The target is a Knr4/Smi1-like domain-containing protein from Cystobacterineae.

Target sequence: MPTPLRTFEGGPPLTPEDLRSFEQQHGLALPASYEEFLLKTNGGRPERDLLALTGLEGNPRARIHLFFGLNDPVESCNLDWNLEVFKDRIPVGLIPIATTEGTDKICLCVAGERAGAVFYWDGHASPDERNLYALAGDFTSFLSSLHADELSPKTH

Starting minibinder: MIEKIIYKIIHKKLEKAFKKAVENLDLRSQEYSKLLKIFNFLTYLLDIIYFKVKKIVKKLKKQ

This is the structural model for those sequences.
């Protein structure tokens, strides 16, 4: 069993109705593991925030700044705000679920045969260059892959 | 090729301007959200322009 990922400074607690309303509004079916994550923490800053980037030249690691949530008073911390802001740049079938400390996004596949897979989206690539890099086959595996700095874990 | 180089230069300038504009802002502030939205819109416009220029260059090379 992987250690559950703690998050900090998430949005207000969500109900299953909040998730259903979001899904209906956007015509989405979220993976169950991601729905469970949102119900537990509703976004926020992850305790283990480092991920490895394989295949992206010159960028061996990235740091997650924030997982998006719902009903957060700060609009850019919300899934629906980011979904709308990036809708014409992020490929159809993916939604942004987190931002890095840069401005690149972590995306969740919500359609097709790869539904549930997690990708890194390189917002700095030219639009005709490779800009998606696979991180995990499902959201649970993605969370398990996150690491903290080797110096010491941050305390709450 | 030249169009891609120009794209990367302009994109990097946009990113630098954004980072400078928000360097002292709280990431959870309304001003940060507004600036991020503007940055993404400008980058989106740059993407559109890039594809249009690339298409024109491709046609000229065929002639």
């Amino acid at each position: 069993m992987p250690t559950p990922l703690r998050t900090f400074e998430g949005g207000p607690p969500l109900t299953p109705e909040d998730l259903r309303s979001f899904e209906q509004q956007h015509g989405l079916a979220l993976p169950a593991s991601y729905e469970e994550f949102l119900l537990k923490t509703n976004g926020g800053r992850p305790e283990r925030d480092l991920l490895a980037l394989t295949g992206l030249e010159g960028n061996p690691r990235a740091r997650i700044h924030l997982f998006f949530g719902l009903n957060d008073p700060v609009e850019s911390c919300n899934l629906d705000w980011n979904l709308e802001v990036f809708k014409d740049r992020i490929p159809v079938g993916l939604i942004p679920i987190a931002t890095t400390e840069g401005t690149d996004k972590i995306c969740l596949c919500v359609a097709g045969e790869r539904a549930g897979a997690v990708f890194y989206w390189d917002g700095h690539a030219s639009p005709d260059e490779r800009n998606l890099y696979a991180l995990a086959g499902d959201f649970t595996s993605f969370l398990s892959s996150l690491h903290a700095d080797e110096l010491s874990p941050k305390t709450h | 090729m030249i169009e891609k180089i120009i794209y990367k230069i302009i994109h990097k300038k946009l990113e630098k301007a954004f980072k400078k504009a928000v360097e002292n802002l709280d990431l959870r502030s309304q001003e940060y959200s507004k600036l991020l939205k503007i940055f993404n819109f400008l980058t989106y416009l740059l993407d559109i322009i890039y594809f249009k220029v690339k298409k024109i260059v491709k046609k000229l090379k065929k002639q």

Every structure here is a model, and every binding outcome is a prediction drawn from the modeled interface rather than a measurement.

## Candidate 1: the start of helix 2

The binder mutations S29V and Q30V left predicted binding about the same. Loop residue S29 had grazed target V74, while Q30, in helix 2, had brushed target P73 and E75. Neither valine made steady contact, but there was probably little to lose. The starting sequence remained the working design.

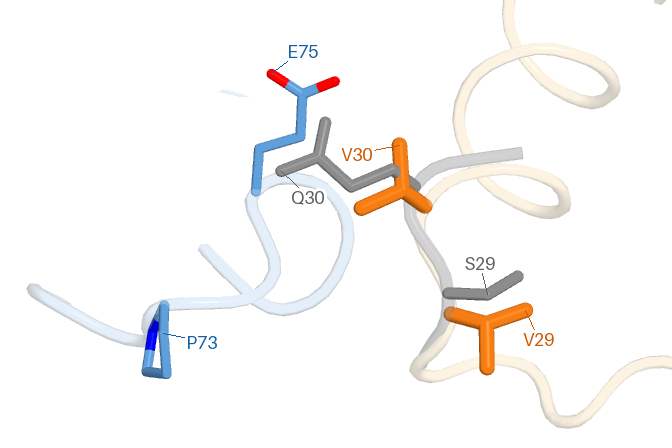
Q30V and S29V near target P73 and E75, with old side chains gray, new ones orange and target residues blue. The close-ups each come from a single predicted structure, whose polar contacts are dashed; only those that persist from model to model count as bonds in the text.

## Candidate 2: loop and helix 2

R28A, L36P and F39Y together were predicted to be harmful, and the complex could not be modeled reliably. Alanine cannot reproduce R28's salt bridge to target D72 or its packing against C77. Proline may have distorted helix 2 where L36 met target W81. F39 had only skimmed target T103.

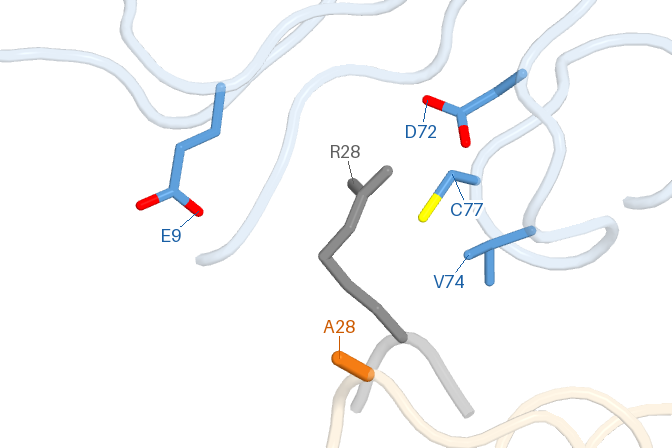
R28A, overlaid on the earlier pose, with target E9, D72, V74 and C77.

## Candidate 3: three separate sites

With H11R, L27K and S33N, predicted binding was weaker and the binder's placement uncertain. In helix 1, H11 had hydrogen-bonded to the target's G123 backbone and rested against H124. L27 had packed against target H65, and S33 had hydrogen-bonded to target S76. Any of the replacements could have been responsible.

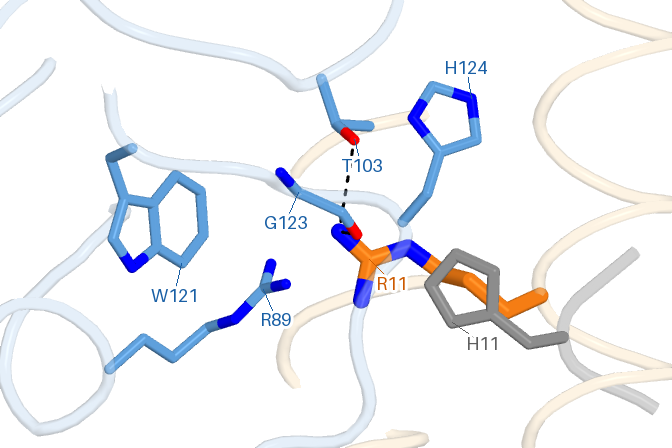
H11R among target R89, T103, W121, G123 and H124.

## Candidate 4: positions 27, 33 and 47

The combination of L27H, S33L and D47N ranked lower, with no dependable binding geometry. It altered the leucine beside target H65, removed the hydroxyl beside target S76, and neutralized the helix 2 aspartate paired with target R89. Their individual costs could not be separated.

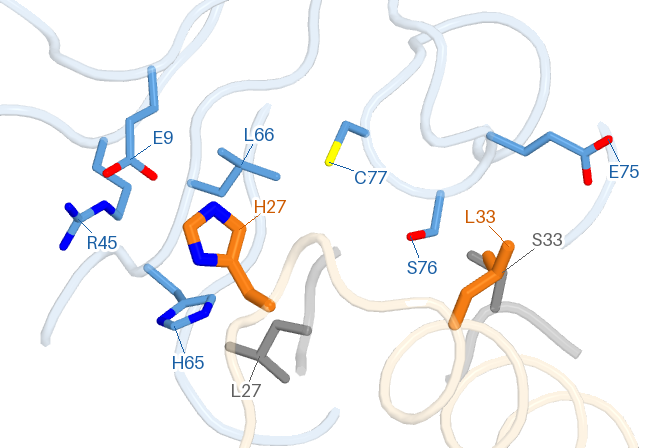
L27H and S33L with target E9, R45, H65, L66, E75, S76 and C77.

## Candidate 5: along helix 2

S33V and K54Y were predicted to destabilize the complex, whose arrangement became unclear. Valine has no hydroxyl to offer target S76, and tyrosine lacks the charge that linked K54 to target D128. All three replacements for S33 had now appeared in lower-ranking candidates, suggesting a preference for small, polar serine.

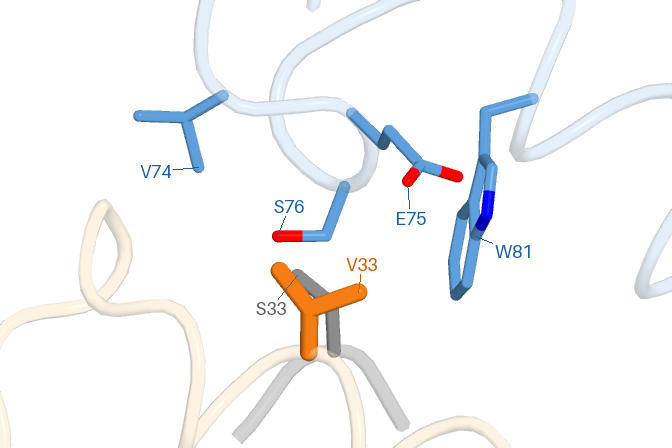
S33V beside target V74, E75, S76 and W81.

## Candidate 6: one change per helix

Pairing K4Y with Q30L was predicted to be deleterious, and no trustworthy pose emerged. K4, early in helix 1, had formed salt bridges with target D128 and E129. Since Q30 made only glancing contacts, the lost charge seemed the likelier cause.

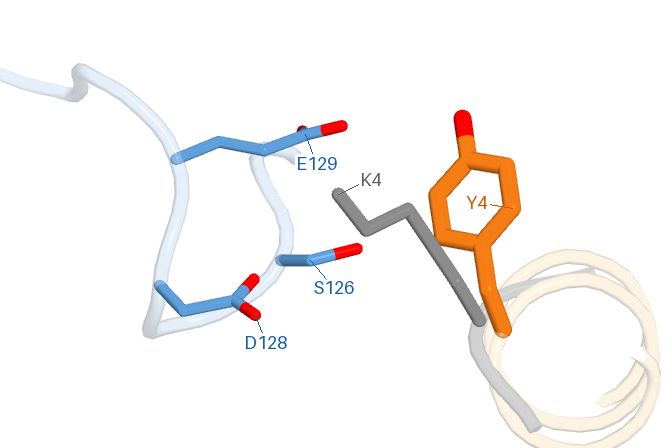
K4Y, overlaid on the earlier pose, near target S126, D128 and E129.

## Candidate 7: shifting charges

H11K, D47Q and K54L were collectively predicted to be neutral, so the working design stayed unchanged. K11 kept the hydrogen bond to the target's G123 backbone, although its charge approached the similarly positive target R89. Q47 still packed against target P127, and L54 grazed target D128.

Both helix 2 salt bridges disappeared, so neither looked essential. New packing between binder L36 and target F86 may have compensated.

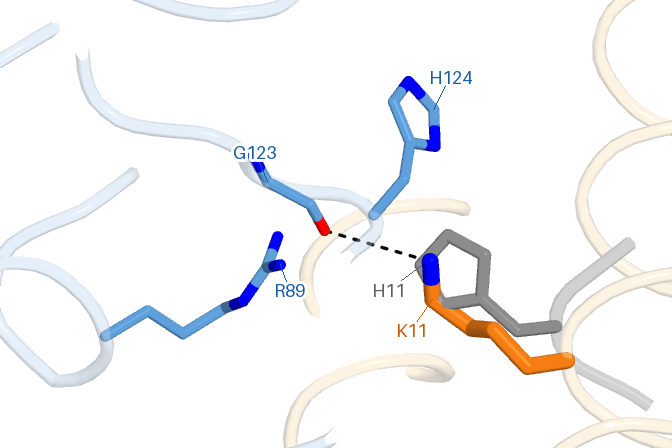
H11K near target R89, G123 and H124.

## Candidate 8: positions 4 and 27

Combining K4Y and L27H weakened predicted binding and left the docking unresolved. Tyrosine again removed the charge facing target D128 and E129, while histidine replaced the hydrophobic leucine against target H65. Both mutations had appeared in lower-ranking candidates, but neither was tested alone.

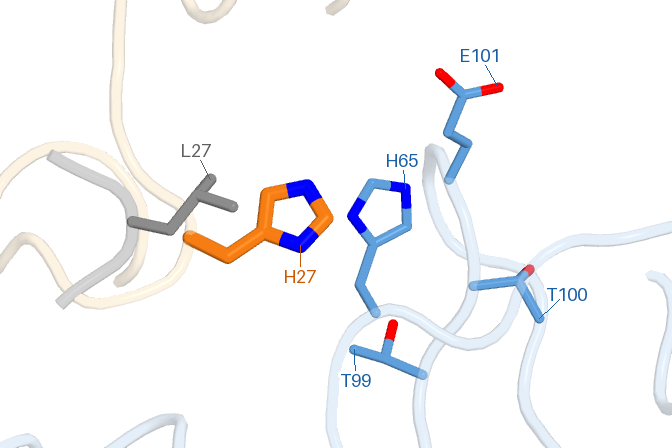
L27H with target H65, T99, T100 and E101.

## Candidate 9: two lysines

K8Q and K37F were predicted to be harmless, though not helpful enough to keep. In helix 1, position 8 traded a salt bridge with target E129 for a hydrogen bond to S126. In helix 2, phenylalanine packed against target W81, as the lysine had. Binder D26 also gained a salt bridge to target R45, so gains plausibly balanced losses.

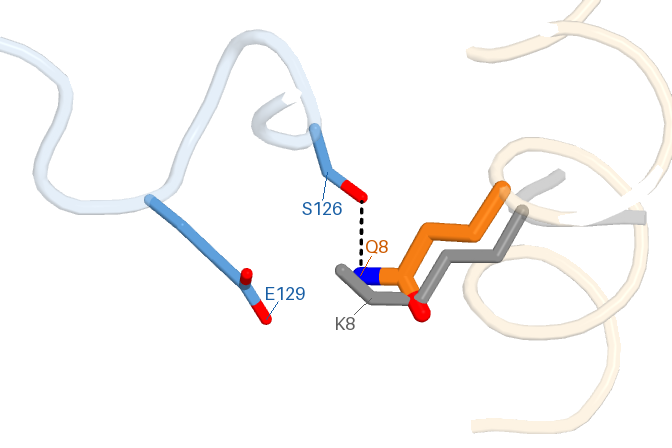
K8Q beside target S126 and E129.

## Candidate 10: back to positions 29 and 30

With S29T and Q30N, predicted binding was much stronger, and this became the working design. T29 still only brushed target V74, but N30 hydrogen-bonded to the backbone of target P73 and E75. Asparagine is one carbon shorter than glutamine, which may have positioned its amide better. Binder S33 and L36 also gained packing against target S76 and T103, respectively. The new hydrogen bonds are an appealing explanation, though the mutations were not separated.

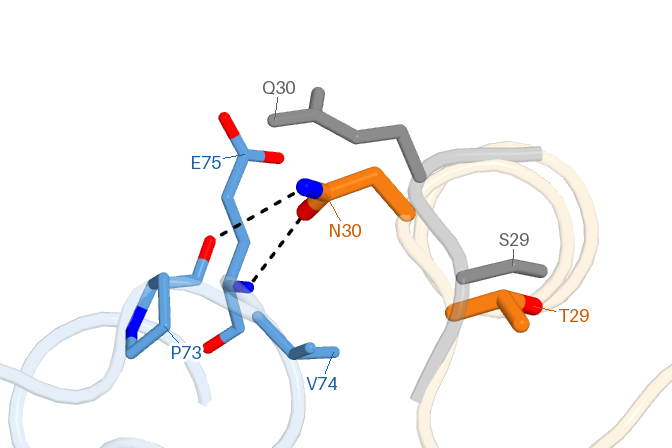
Q30N and S29T with target P73, V74 and E75.

## Candidate 11: positions 15 and 44

E15K with Y44A was predicted to be strongly deleterious. In helix 1, K15 still lay against target H124 but lost the glutamate's hydrogen bond. In helix 2, A44 touched target R89 but no longer reached D88, and binder L36 lost contact with target T103. Weaker hydrogen bonding and thinner packing may both have contributed.

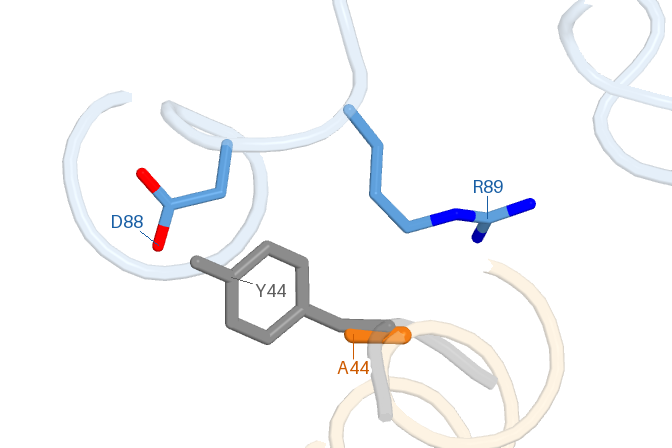
Y44A next to target D88 and R89.

## Candidate 12: helix 1 and the loop

A candidate carrying E15Y, R28M and T29Y ranked far lower and had no well-defined binding mode. It replaced the glutamate bonded to target H124, removed the charge paired with target D72, and introduced a bulky ring where threonine had grazed target V74. Each was a plausible liability.

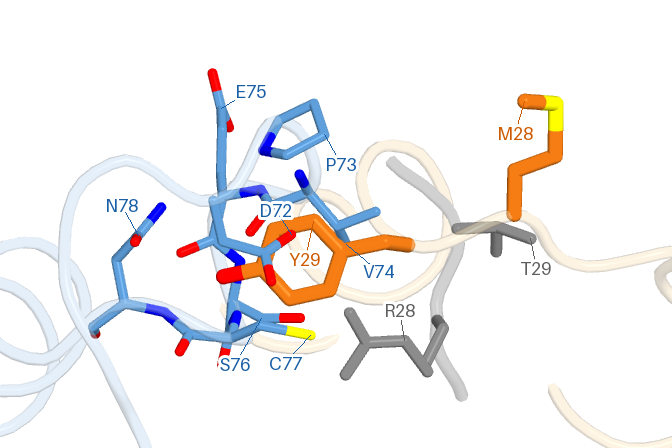
R28M and T29Y, overlaid on the earlier pose, with target D72 through N78.

## Candidate 13: the middle of helix 2

K37R and Y44H were predicted to stabilize the complex and joined the working design. R37 packed against target W81 and V85, and H44 against target D88 and R89, just as their predecessors had. Those unchanged contacts did not explain the gain, although a new salt bridge between binder R28 and target E9 may have helped.

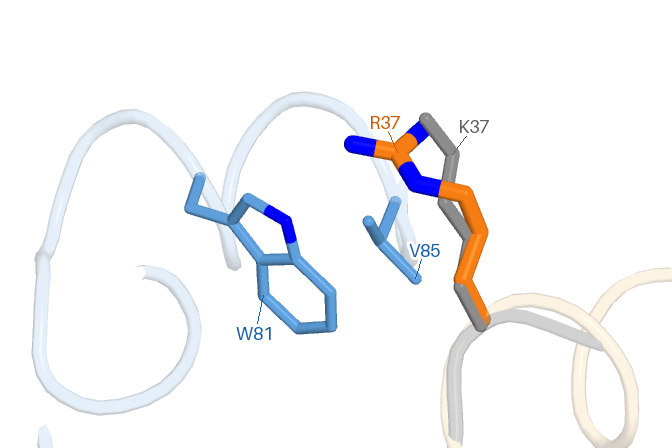
K37R against target W81 and V85.

## Candidate 14: positions 8 and 29

Predicted binding was far weaker with K8Q and T29Y, and the model gave no reliable placement. Glutamine could not retain the salt bridge to target E129, but candidate 9 had tolerated that mutation. Suspicion therefore fell on the tyrosine, perhaps too large for a loop position lightly touching target V74 and S76.

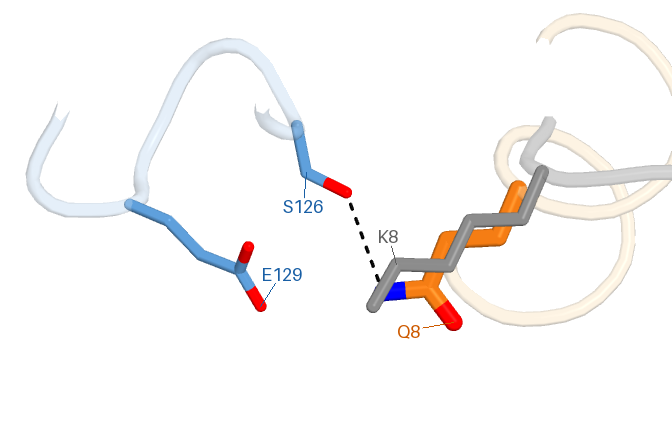
K8Q with target S126 and E129.

## Candidate 15: positions 41, 43 and 51

F41Y, T43I and F51M, all in helix 2, were predicted to be beneficial and were carried forward. Position 41 made no steady target contact before or after. I43 packed against target R89 as threonine had, while M51 kept target P127 but lost D128. Binder R28 also lost its salt bridge to target E9. These contacts offered no clear reason for the improvement.

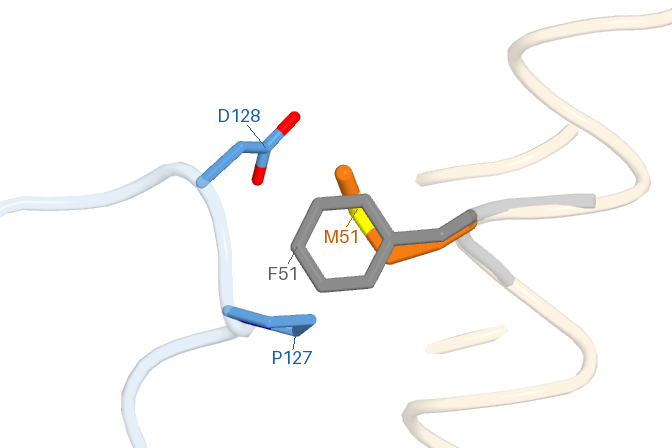
F51M beside target P127 and D128.

## Candidate 16: positions 26, 36 and 39

D26H, L36F and F39Y were predicted to be harmful, leaving the working design as it was. Loop position 26 remained without a steady target contact, and Y39 packed against target T103 as F39 had. The larger F36 added target T103 and K105 to its contacts with W81 and F86. Extra contact did not translate into a higher rank, and the cause was unclear.

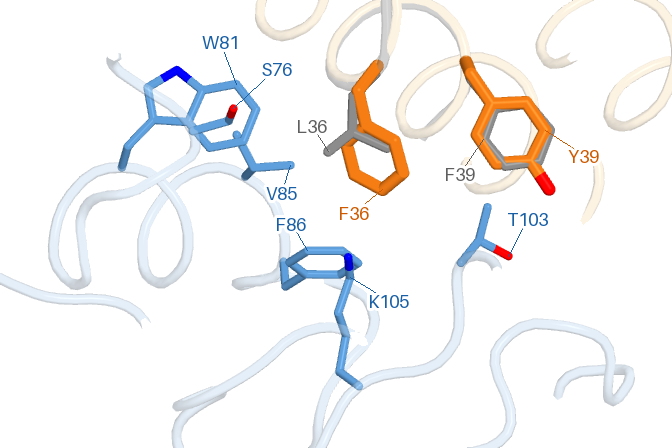
L36F and F39Y with target S76, W81, V85, F86, T103 and K105.

## What this target wants

Candidate 15 was the best overall, with much stronger predicted binding than the start and a confidently modeled interface. It carried S29T, Q30N, K37R, F41Y, T43I, Y44H and F51M.

Final sequence: MIEKIIYKIIHKKLEKAFKKAVENLDLRTNEYSKLLRIFNYLIHLLDIIYMKVKKIVKKLKKQ

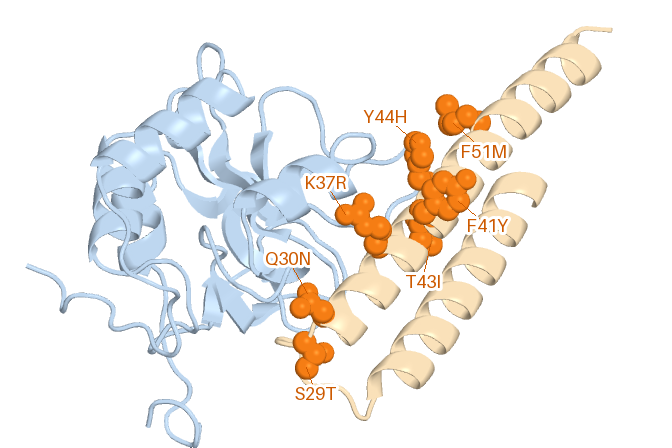
The final complex, with the target pale blue, the binder pale orange and side chains that differ from the start as orange spheres.

Around the binder's loop, the predictions favor hydrophobic L27 against target H65, positive R28 against target D72, and a small residue at 29. Short polar side chains suit the start of helix 2: N30 for the target's P73 and E75 backbone, and S33 for its S76.

Farther along, they favor L36 and R37 against the target's W81, V85 and F86 patch, and a ring at 44 spanning its D88 and R89. N40, never varied, hydrogen-bonded to target V85 and R89. In helix 1, they favor positive K4 near target D128 and E129, and hydrogen-bonding E15 beside target H124. The salt bridges from binder positions 8, 47 and 54 appeared more negotiable.

The predictions argue against tyrosine at 4 or 29, proline or phenylalanine at 36, alanine at 44, and replacing E15, L27, R28 or S33. Because every candidate combined mutations, these preferences remain inferences.